# Side-chain swaps in a nanobody directed at a bacterial nucleotidyl transferase domain

The target was a bacterial protein containing a polymerase nucleotidyl transferase domain. Its site comprised a largely helical, leucine-bearing patch beside a strand that presented an arginine.

Target sequence: MDKQLLLNKIKQAVQVIEPQAQIFLYGSRARNDAQPDSDWDILVLVDGITNPTRTSQIRRQIYEIEWETEEVICTIVRSKNQWEHPLLKTTPFWQSVNKEAIML

Starting nanobody (126 residues): QVQLVESGGGLVQPGGSLRLSCAASGFTFSNYFMNWVRQPPGKGLEWVSGINVKGDIKTYADSVEGRFTIIRDNDKKMVYLQMTSLKTEDTAVYYCAKDLIPAGGRNEGDSDDFSEGQGTQVTVSS

In silico complex, binder last:
């Protein structure tokens, strides 16, 4: 499936459940250095506190896309407030996402 | 309730060694990457080291690589930072921090908060 078509499907699926979410592509697909079988790494930032119900609803929608497209979509769901934590921002993970992420 | 308690800091001469410990409770320790982050006096936070859930992938800031070793014990819910060849520039408050997990990329019901302890002071001085 075309990259932009897949990303639009992901965006729509997440926004049905979390209309205020900020959604980012990161990793090799964002850097344009992915192999054909590389995962799609997705970060979803939501307002308030995350919990299993919110996360499972998003994951279920993403799973349907994985079935339809045969792509592997690795999704992390986190609160916007925690994404701004000063110690988290020092980590290589946060720095990497901040440098390369593309907002959907 | 997540708790992280750092210990093992102290006063040491340049070239000396210290081992910092971090005791974790209130979360499934083996599911989370762990980090050490430090704050030198009057300066911003600086990431020091990280370790994956199994403990077989360890990462270090350039400034400490070759001198510091991060270790975890999932049975005891402990993280350690073995510091050798200490320099005055290593003087800082050292924090142990629970990271956001990338384990499998799938949620498992995470209360996902990045959390840290109170810190332990390391002072390297002649």

All structures and binding effects described here were computed, not measured. Residues are numbered sequentially along each chain, rather than by an antibody scheme, and belong to the binder unless assigned to the target.

Initially, framework residues Val37, Leu45 and Tyr95 surrounded target Leu87, while Trp47 lay against target Thr90, Thr91 and Pro92. The third complementarity-determining loop (CDR3) supplied most other contacts. Each candidate was made from the best design so far, termed the reference.

## 1. Gly109Arg and Phe114Trp

In CDR3, Gly109 grazed target Pro52, while Phe114 covered target His85, Leu87, Leu88 and Thr91 and made a backbone hydrogen bond to target Gln82. Against the reference, this candidate lost on predicted affinity. No reliable pose emerged, but the larger indole may have fitted poorly.

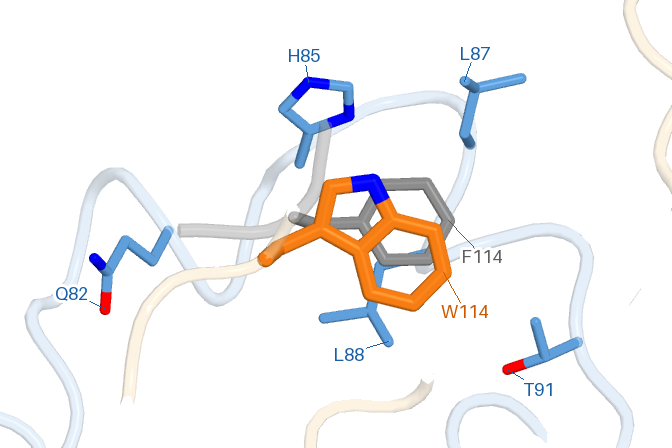
Phe114Trp with target Gln82, His85, Leu87, Leu88 and Thr91, showing the old side chain in gray, the new in orange and the target in blue. Only one of the repeated predictions is pictured each time, with dashes for its possible hydrogen bonds; only those that persist from model to model count as bonds in the text.

## 2. Asn107His, Asp110Pro and Asp113Lys

Asn107 rested on target Thr55 and Asp113 on target Gln82, whereas Asp110 had no stable partner. The swaps were predicted to weaken binding greatly. Their contacts could not be established; proline may have distorted CDR3, or the more positive charge may have been unwelcome near target Arg78.

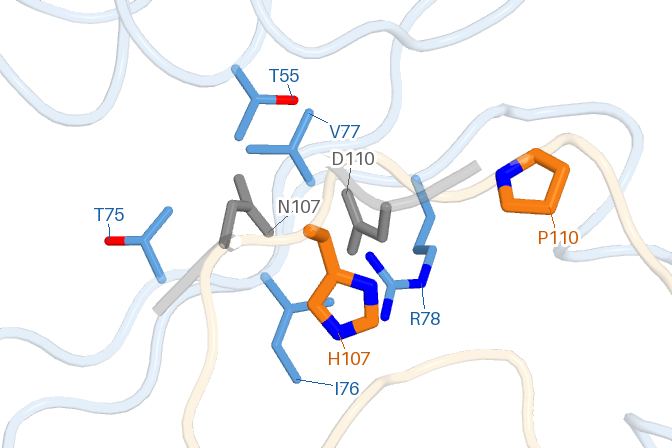
Asn107His and Asp110Pro, overlaid on the reference pose, with target Thr55 and Thr75 to Arg78.

## 3. Gly109Ser and Asp112Leu

Gly109 brushed target Pro52, and Asp112 hydrogen-bonded to target Thr50 while lying against target Arg78. The calculations flagged a possible large affinity loss. The binder could not be placed reliably, perhaps because leucine lacked the carboxylate suited to those polar neighbours.

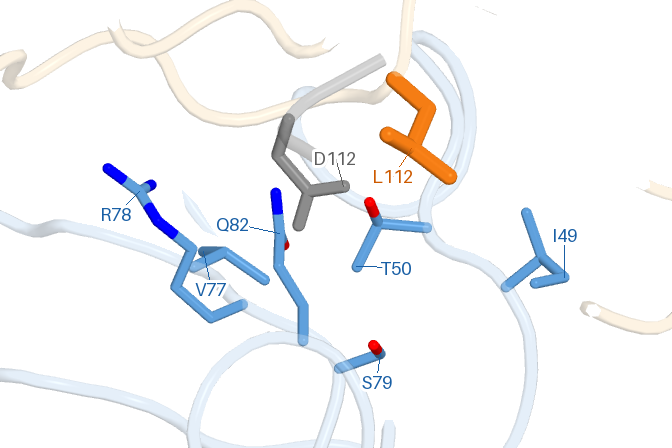
Asp112Leu with target Thr50, Arg78, Ser79 and Gln82.

## 4. Arg106Thr and Asp112Trp

Arg106 made no lasting contact, while Asp112 met target Thr50 and Arg78. When introduced together, these swaps severely impaired modelled binding. The pose was unresolved, although a bulky ring plausibly suited this polar position badly.

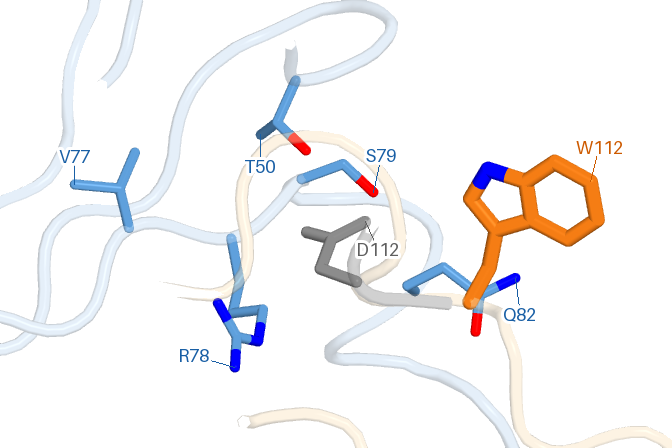
Asp112Trp, overlaid on the reference pose, with target Thr50, Arg78 and Gln82.

## 5. Asp110Gln and Asp112Tyr

This candidate removed two carboxylates, of which only Asp112 engaged the target, at Thr50 and Arg78. The resulting binder was expected to attach far less firmly. With no dependable pose, the loss of negative charge near target Arg78 remained a tentative explanation.

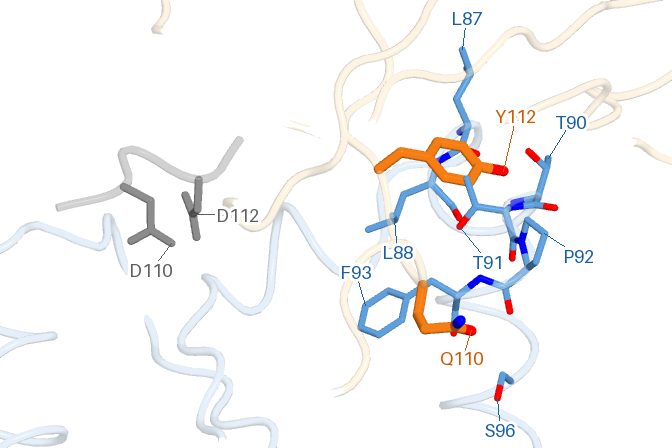
Asp112Tyr and Asp110Gln, drawn with target Leu87, Leu88 and Thr90 to Phe93.

## 6. Phe33Pro and Leu100Ile

Phe33, in CDR1, had no consistent contact, whereas Leu100, in CDR3, nestled against target Arg78, Trp83 and Leu88. Put simply, the pair made the modelled binder stick more tightly, and it became the reference.

Ile100 kept those partners and added a backbone hydrogen bond to target Arg78. Ile101 reached target Ile76, while Asn107 left target Thr55. Isoleucine, branched close to the backbone, favours extended conformations and may have aligned the loop with the target strand, though Pro33 could have contributed indirectly.

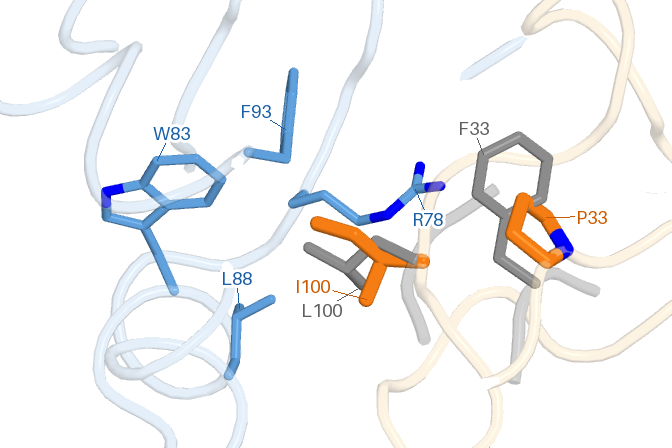
Leu100Ile and Phe33Pro with target Arg78, Trp83, Leu88 and Phe93.

## 7. Asp56Gly, Ile100Pro and Ser111Asp

Asp56, in CDR2, and Ser111 lacked stable contacts; Ile100 touched target Arg78, Trp83 and Leu88. The candidate fell behind the reference in predicted affinity. Pro100 retained the backbone hydrogen bond but lost target Trp83, suggesting that its compact ring filled the site less completely. Gly56 and Asp111 found no partners.

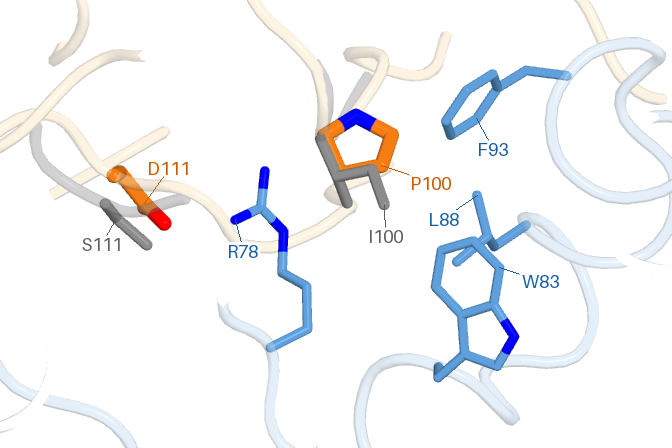
Ile100Pro and Ser111Asp with target Arg78, Trp83, Leu88 and Phe93.

## 8. Ile100Lys and Asp113Ser

Ile100 sat among target Arg78, Trp83 and Leu88, and Asp113 adjoined target Gln82. In the computational screen, the swaps were predicted to weaken binding sharply. No trustworthy pose resulted, but lysine would probably have brought a positive charge into a largely hydrophobic site beside an arginine.

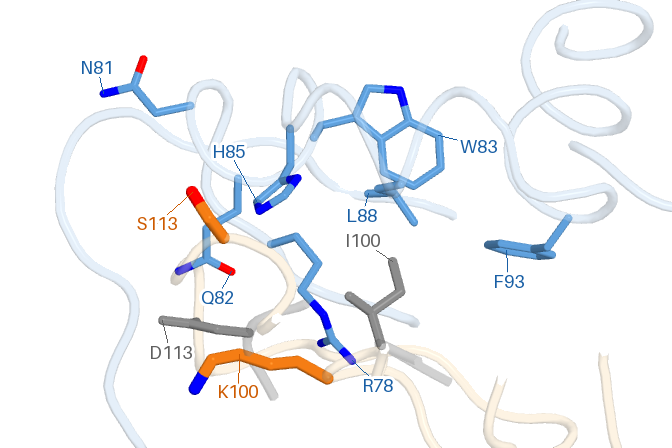
Ile100Lys and Asp113Ser, overlaid on the reference pose, with target Arg78, Gln82, Trp83 and Leu88.

## 9. Glu108Phe and Asp113Tyr

Glu108 skimmed target Ser56 and Arg59, while Asp113 leaned on target Gln82. Modelling flagged a possible loss of affinity. Phe108 held no contact, Tyr113 kept its partner, and Asn107 gained target Ile76 and a hydrogen bond to the backbone of target Thr75. These contacts did not explain the result, although removing two acids near target arginines might.

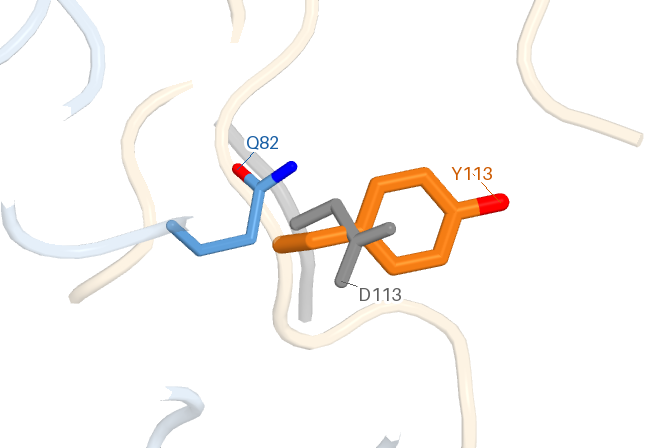
Asp113Tyr with target Gln82.

## 10. Asp113His and Phe114Tyr

Asp113 contacted target Gln82, and Phe114 lay across target His85, Leu87, Leu88 and Thr91. Once introduced, the swaps impaired computed binding.

His113 scarcely reached target Gln82; Tyr114 made a backbone hydrogen bond to it but lost target Thr91. Asp112 exchanged its salt bridge and backbone hydrogen bond with target Arg78 for a hydrogen bond to target Thr50, possibly a poor trade.

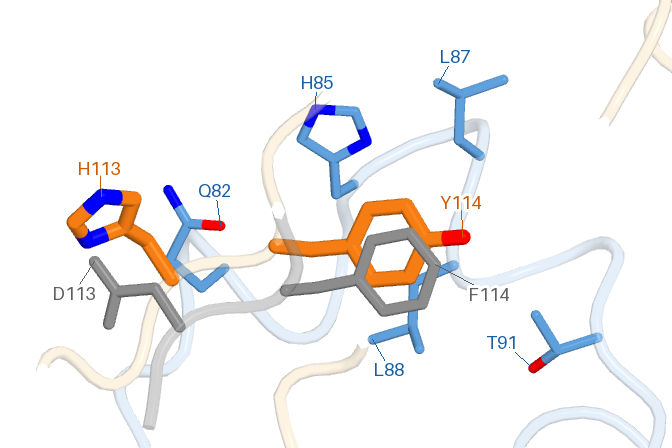
Phe114Tyr and Asp113His with target Gln82, His85, Leu87, Leu88 and Thr91.

## 11. Asn107Met and Phe114Trp

Asn107 had no regular partner in this reference, while Phe114 covered target His85, Leu87, Leu88 and Thr91. Carrying both swaps, the binder was predicted to attach much less firmly. Trp114 kept the same neighbours and Met107 grazed target Arg78, so the contacts offered little explanation. Candidate 1 had shared Trp114, however, casting suspicion on the larger ring.

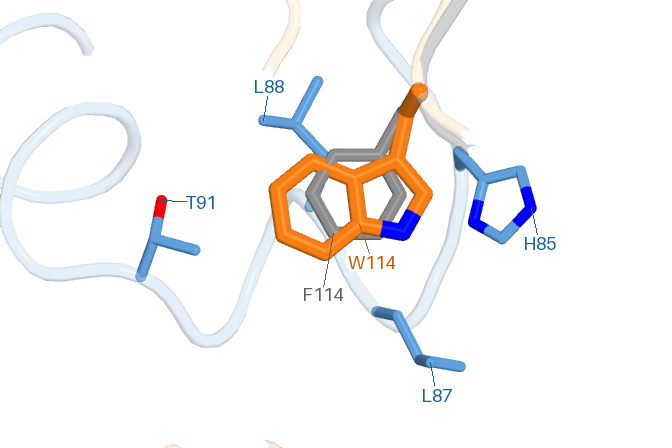
Phe114Trp with target His85, Leu87, Leu88 and Thr91.

## 12. Pro102Val and Ala103Glu

Within CDR3, Pro102 lightly touched target Arg78, and Ala103 had no persistent contact. In short, the binder was predicted to stick more tightly, and both swaps entered the reference. Neither residue gained a partner, and Ile101 lost target Ile76, leaving the gain unexplained by contacts. A freer backbone or longer-range attraction to target arginines may have helped.

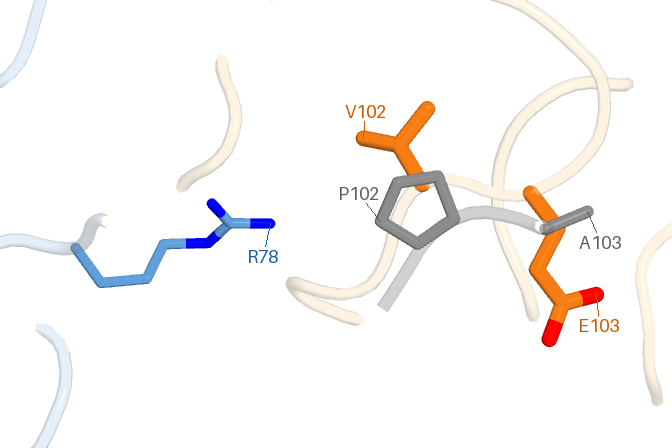
Pro102Val and Ala103Glu with target Arg78.

## 13. Ile100Glu and Val102Glu

Ile100 lay against target Trp83, Leu88 and Arg78, bonding through its backbone to the arginine, which Val102 just reached. Against the reference, the candidate lost heavily on predicted affinity.

The pose shifted, and Glu102 had no partner. Glu100 formed a salt bridge with target Arg78 and touched target Phe93, but surrendered the earlier packing and backbone bond. Trp47 and Phe114 lost target Thr91, and Lys98 approached the like-charged target Arg78. New ion pairs, including Glu103 with target Arg31, apparently could not replace the hydrophobic fit.

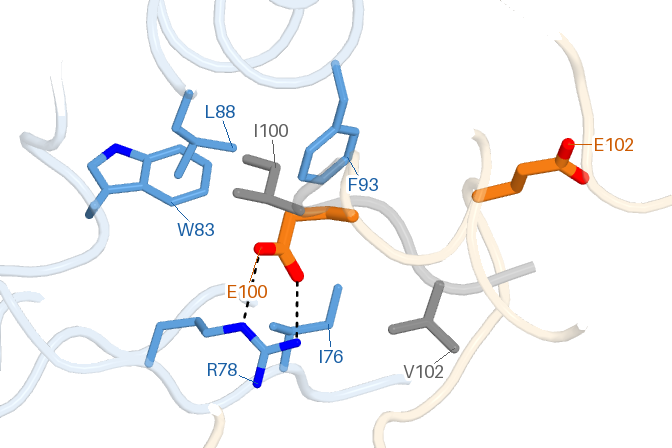
Ile100Glu and Val102Glu, with the reference overlaid on the new pose, among target Ile76, Arg78, Trp83, Leu88 and Phe93.

## 14. Pro33Ala and Glu103Arg

Neither Pro33 nor Glu103 consistently touched the target. The screen predicted that replacing them would weaken binding. The new residues also lacked contacts, so any cause was presumably indirect, such as a looser CDR1 or the charge reversal in CDR3.

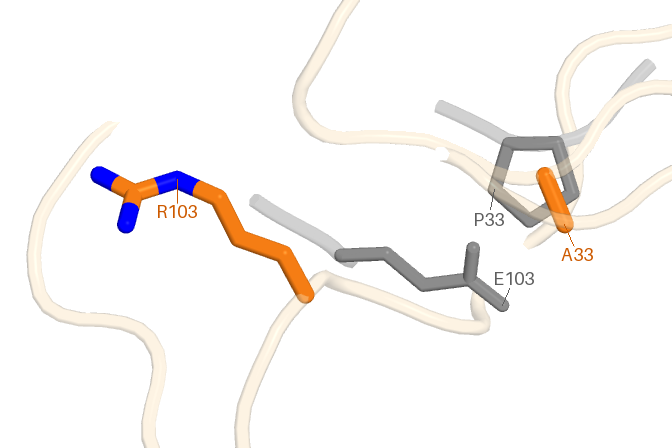
Pro33Ala and Glu103Arg, with no target residue near enough to draw.

## 15. Glu108Phe and Asp113Leu

Glu108 now grazed target Pro52, and Asp113 rested on target Gln82. This pair was flagged for a possible large drop in computed affinity. Phe108 met target Arg59, Leu113 kept target Gln82, and Ile101 regained target Ile76. The added packing did not account for the drop; as in candidate 9, lost negative charge may have mattered more.

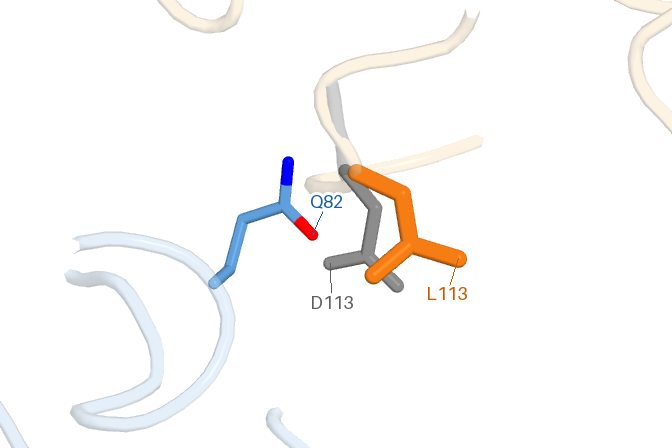
Asp113Leu with target Gln82.

## 16. Ile101Met, Glu108Tyr and Asp112Tyr

Ile101 contacted target Phe93, Glu108 brushed target Pro52, and Asp112 lay against target Arg78. Introduced into the reference, the swaps impaired predicted binding.

In a shifted pose, Met101 took over the backbone hydrogen bond to target Arg78 from Ile100, and Val102 met target Ile76 and Phe93. Tyr108 only skimmed target Arg59 and Tyr63, while Tyr112 disengaged. Removing Asp112 may again have cost the loop an anchor.

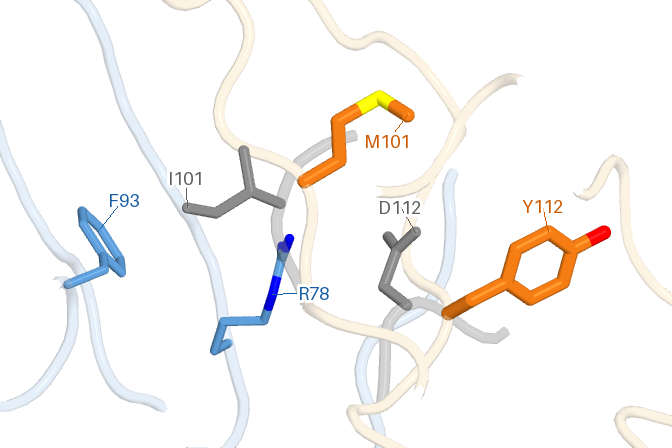
Ile101Met and Asp112Tyr with target Arg78 and Phe93.

## 17. Val53Ala, Gly109Asp and Ser111Asp

Val53, in CDR2, had no stable contact in this reference, nor did Gly109 or Ser111. With these swaps, the binder was expected to attach more firmly, and it became the reference.

The new residues remained unpartnered, but Ile100 gained target Gln82, and Arg106 settled against target Arg59 despite their like charges. The added acids may have reshaped CDR3 or complemented the target's arginines, although their effect could not be separated from that of Ala53.

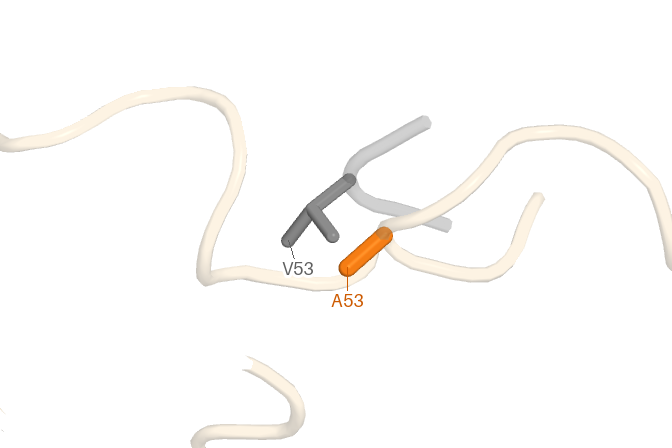
Val53Ala, with no target residue near enough to draw.

## 18. Ile101Met, Arg106Gln and Glu108Leu

Ile101 touched target Phe93, Arg106 adjoined target Arg59, and Glu108 grazed target Pro52. Put simply, the modelled binder stuck less tightly.

Met101 kept its partner, Gln106 hydrogen-bonded to the backbone of target Val77, and Leu108 met target Thr55, while Ile100 lost target Gln82. Rearranging the loop or losing Glu108 may have outweighed any relief of repulsion between the arginines.

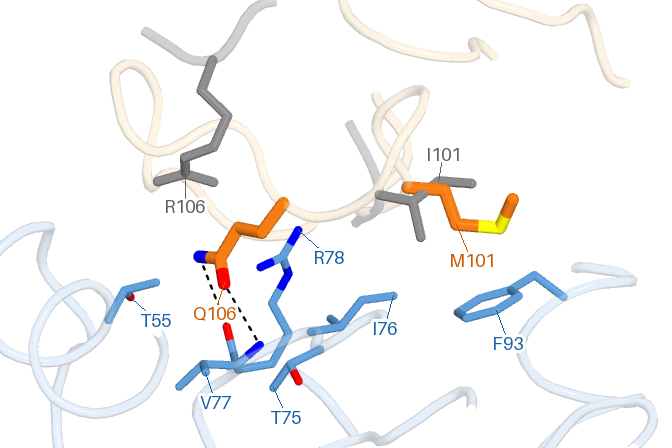
Arg106Gln and Ile101Met, with the reference overlaid on the new pose, among target Thr55, Val77, Arg78 and Phe93.

## The resulting design and the preferences of the site

Candidate 17 was the best overall, with a confidently modelled interface and far better predicted binding than the start. It carried Phe33Pro, Val53Ala, Leu100Ile, Pro102Val, Ala103Glu, Gly109Asp and Ser111Asp.

Final sequence: QVQLVESGGGLVQPGGSLRLSCAASGFTFSNYPMNWVRQPPGKGLEWVSGINAKGDIKTYADSVEGRFTIIRDNDKKMVYLQMTSLKTEDTAVYYCAKDIIVEGGRNEDDDDDFSEGQGTQVTVSS

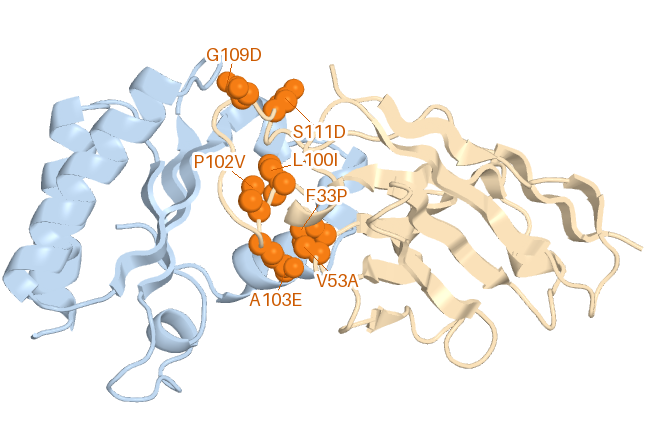
The final complex, with the target in pale blue, the binder in pale orange and the changed side chains as orange spheres.

Because swaps always came in groups, preferences at single positions remained inferences. The predictions favoured isoleucine at 100, packed against target Arg78, Gln82, Trp83, Leu88 and Phe93 and bonded through its backbone to the arginine, with Ile101 alongside on target Phe93. They also favoured phenylalanine at 114 over the target's leucine patch, aspartate at 112 for a salt bridge with target Arg78, and aspartate at 113 beside target Gln82. Val37, Leu45, Trp47 and Tyr95 supplied hydrophobic framework contacts, and Glu116 hydrogen-bonded to target His85, but none was varied.

The predictions disfavoured charge or proline at 100, larger rings at 114, and the removal of acids from CDR3, even when new packing appeared. Overall, they favoured a binder with closely fitted hydrophobic side chains at 100 and 114 and negative charge on the loop between them.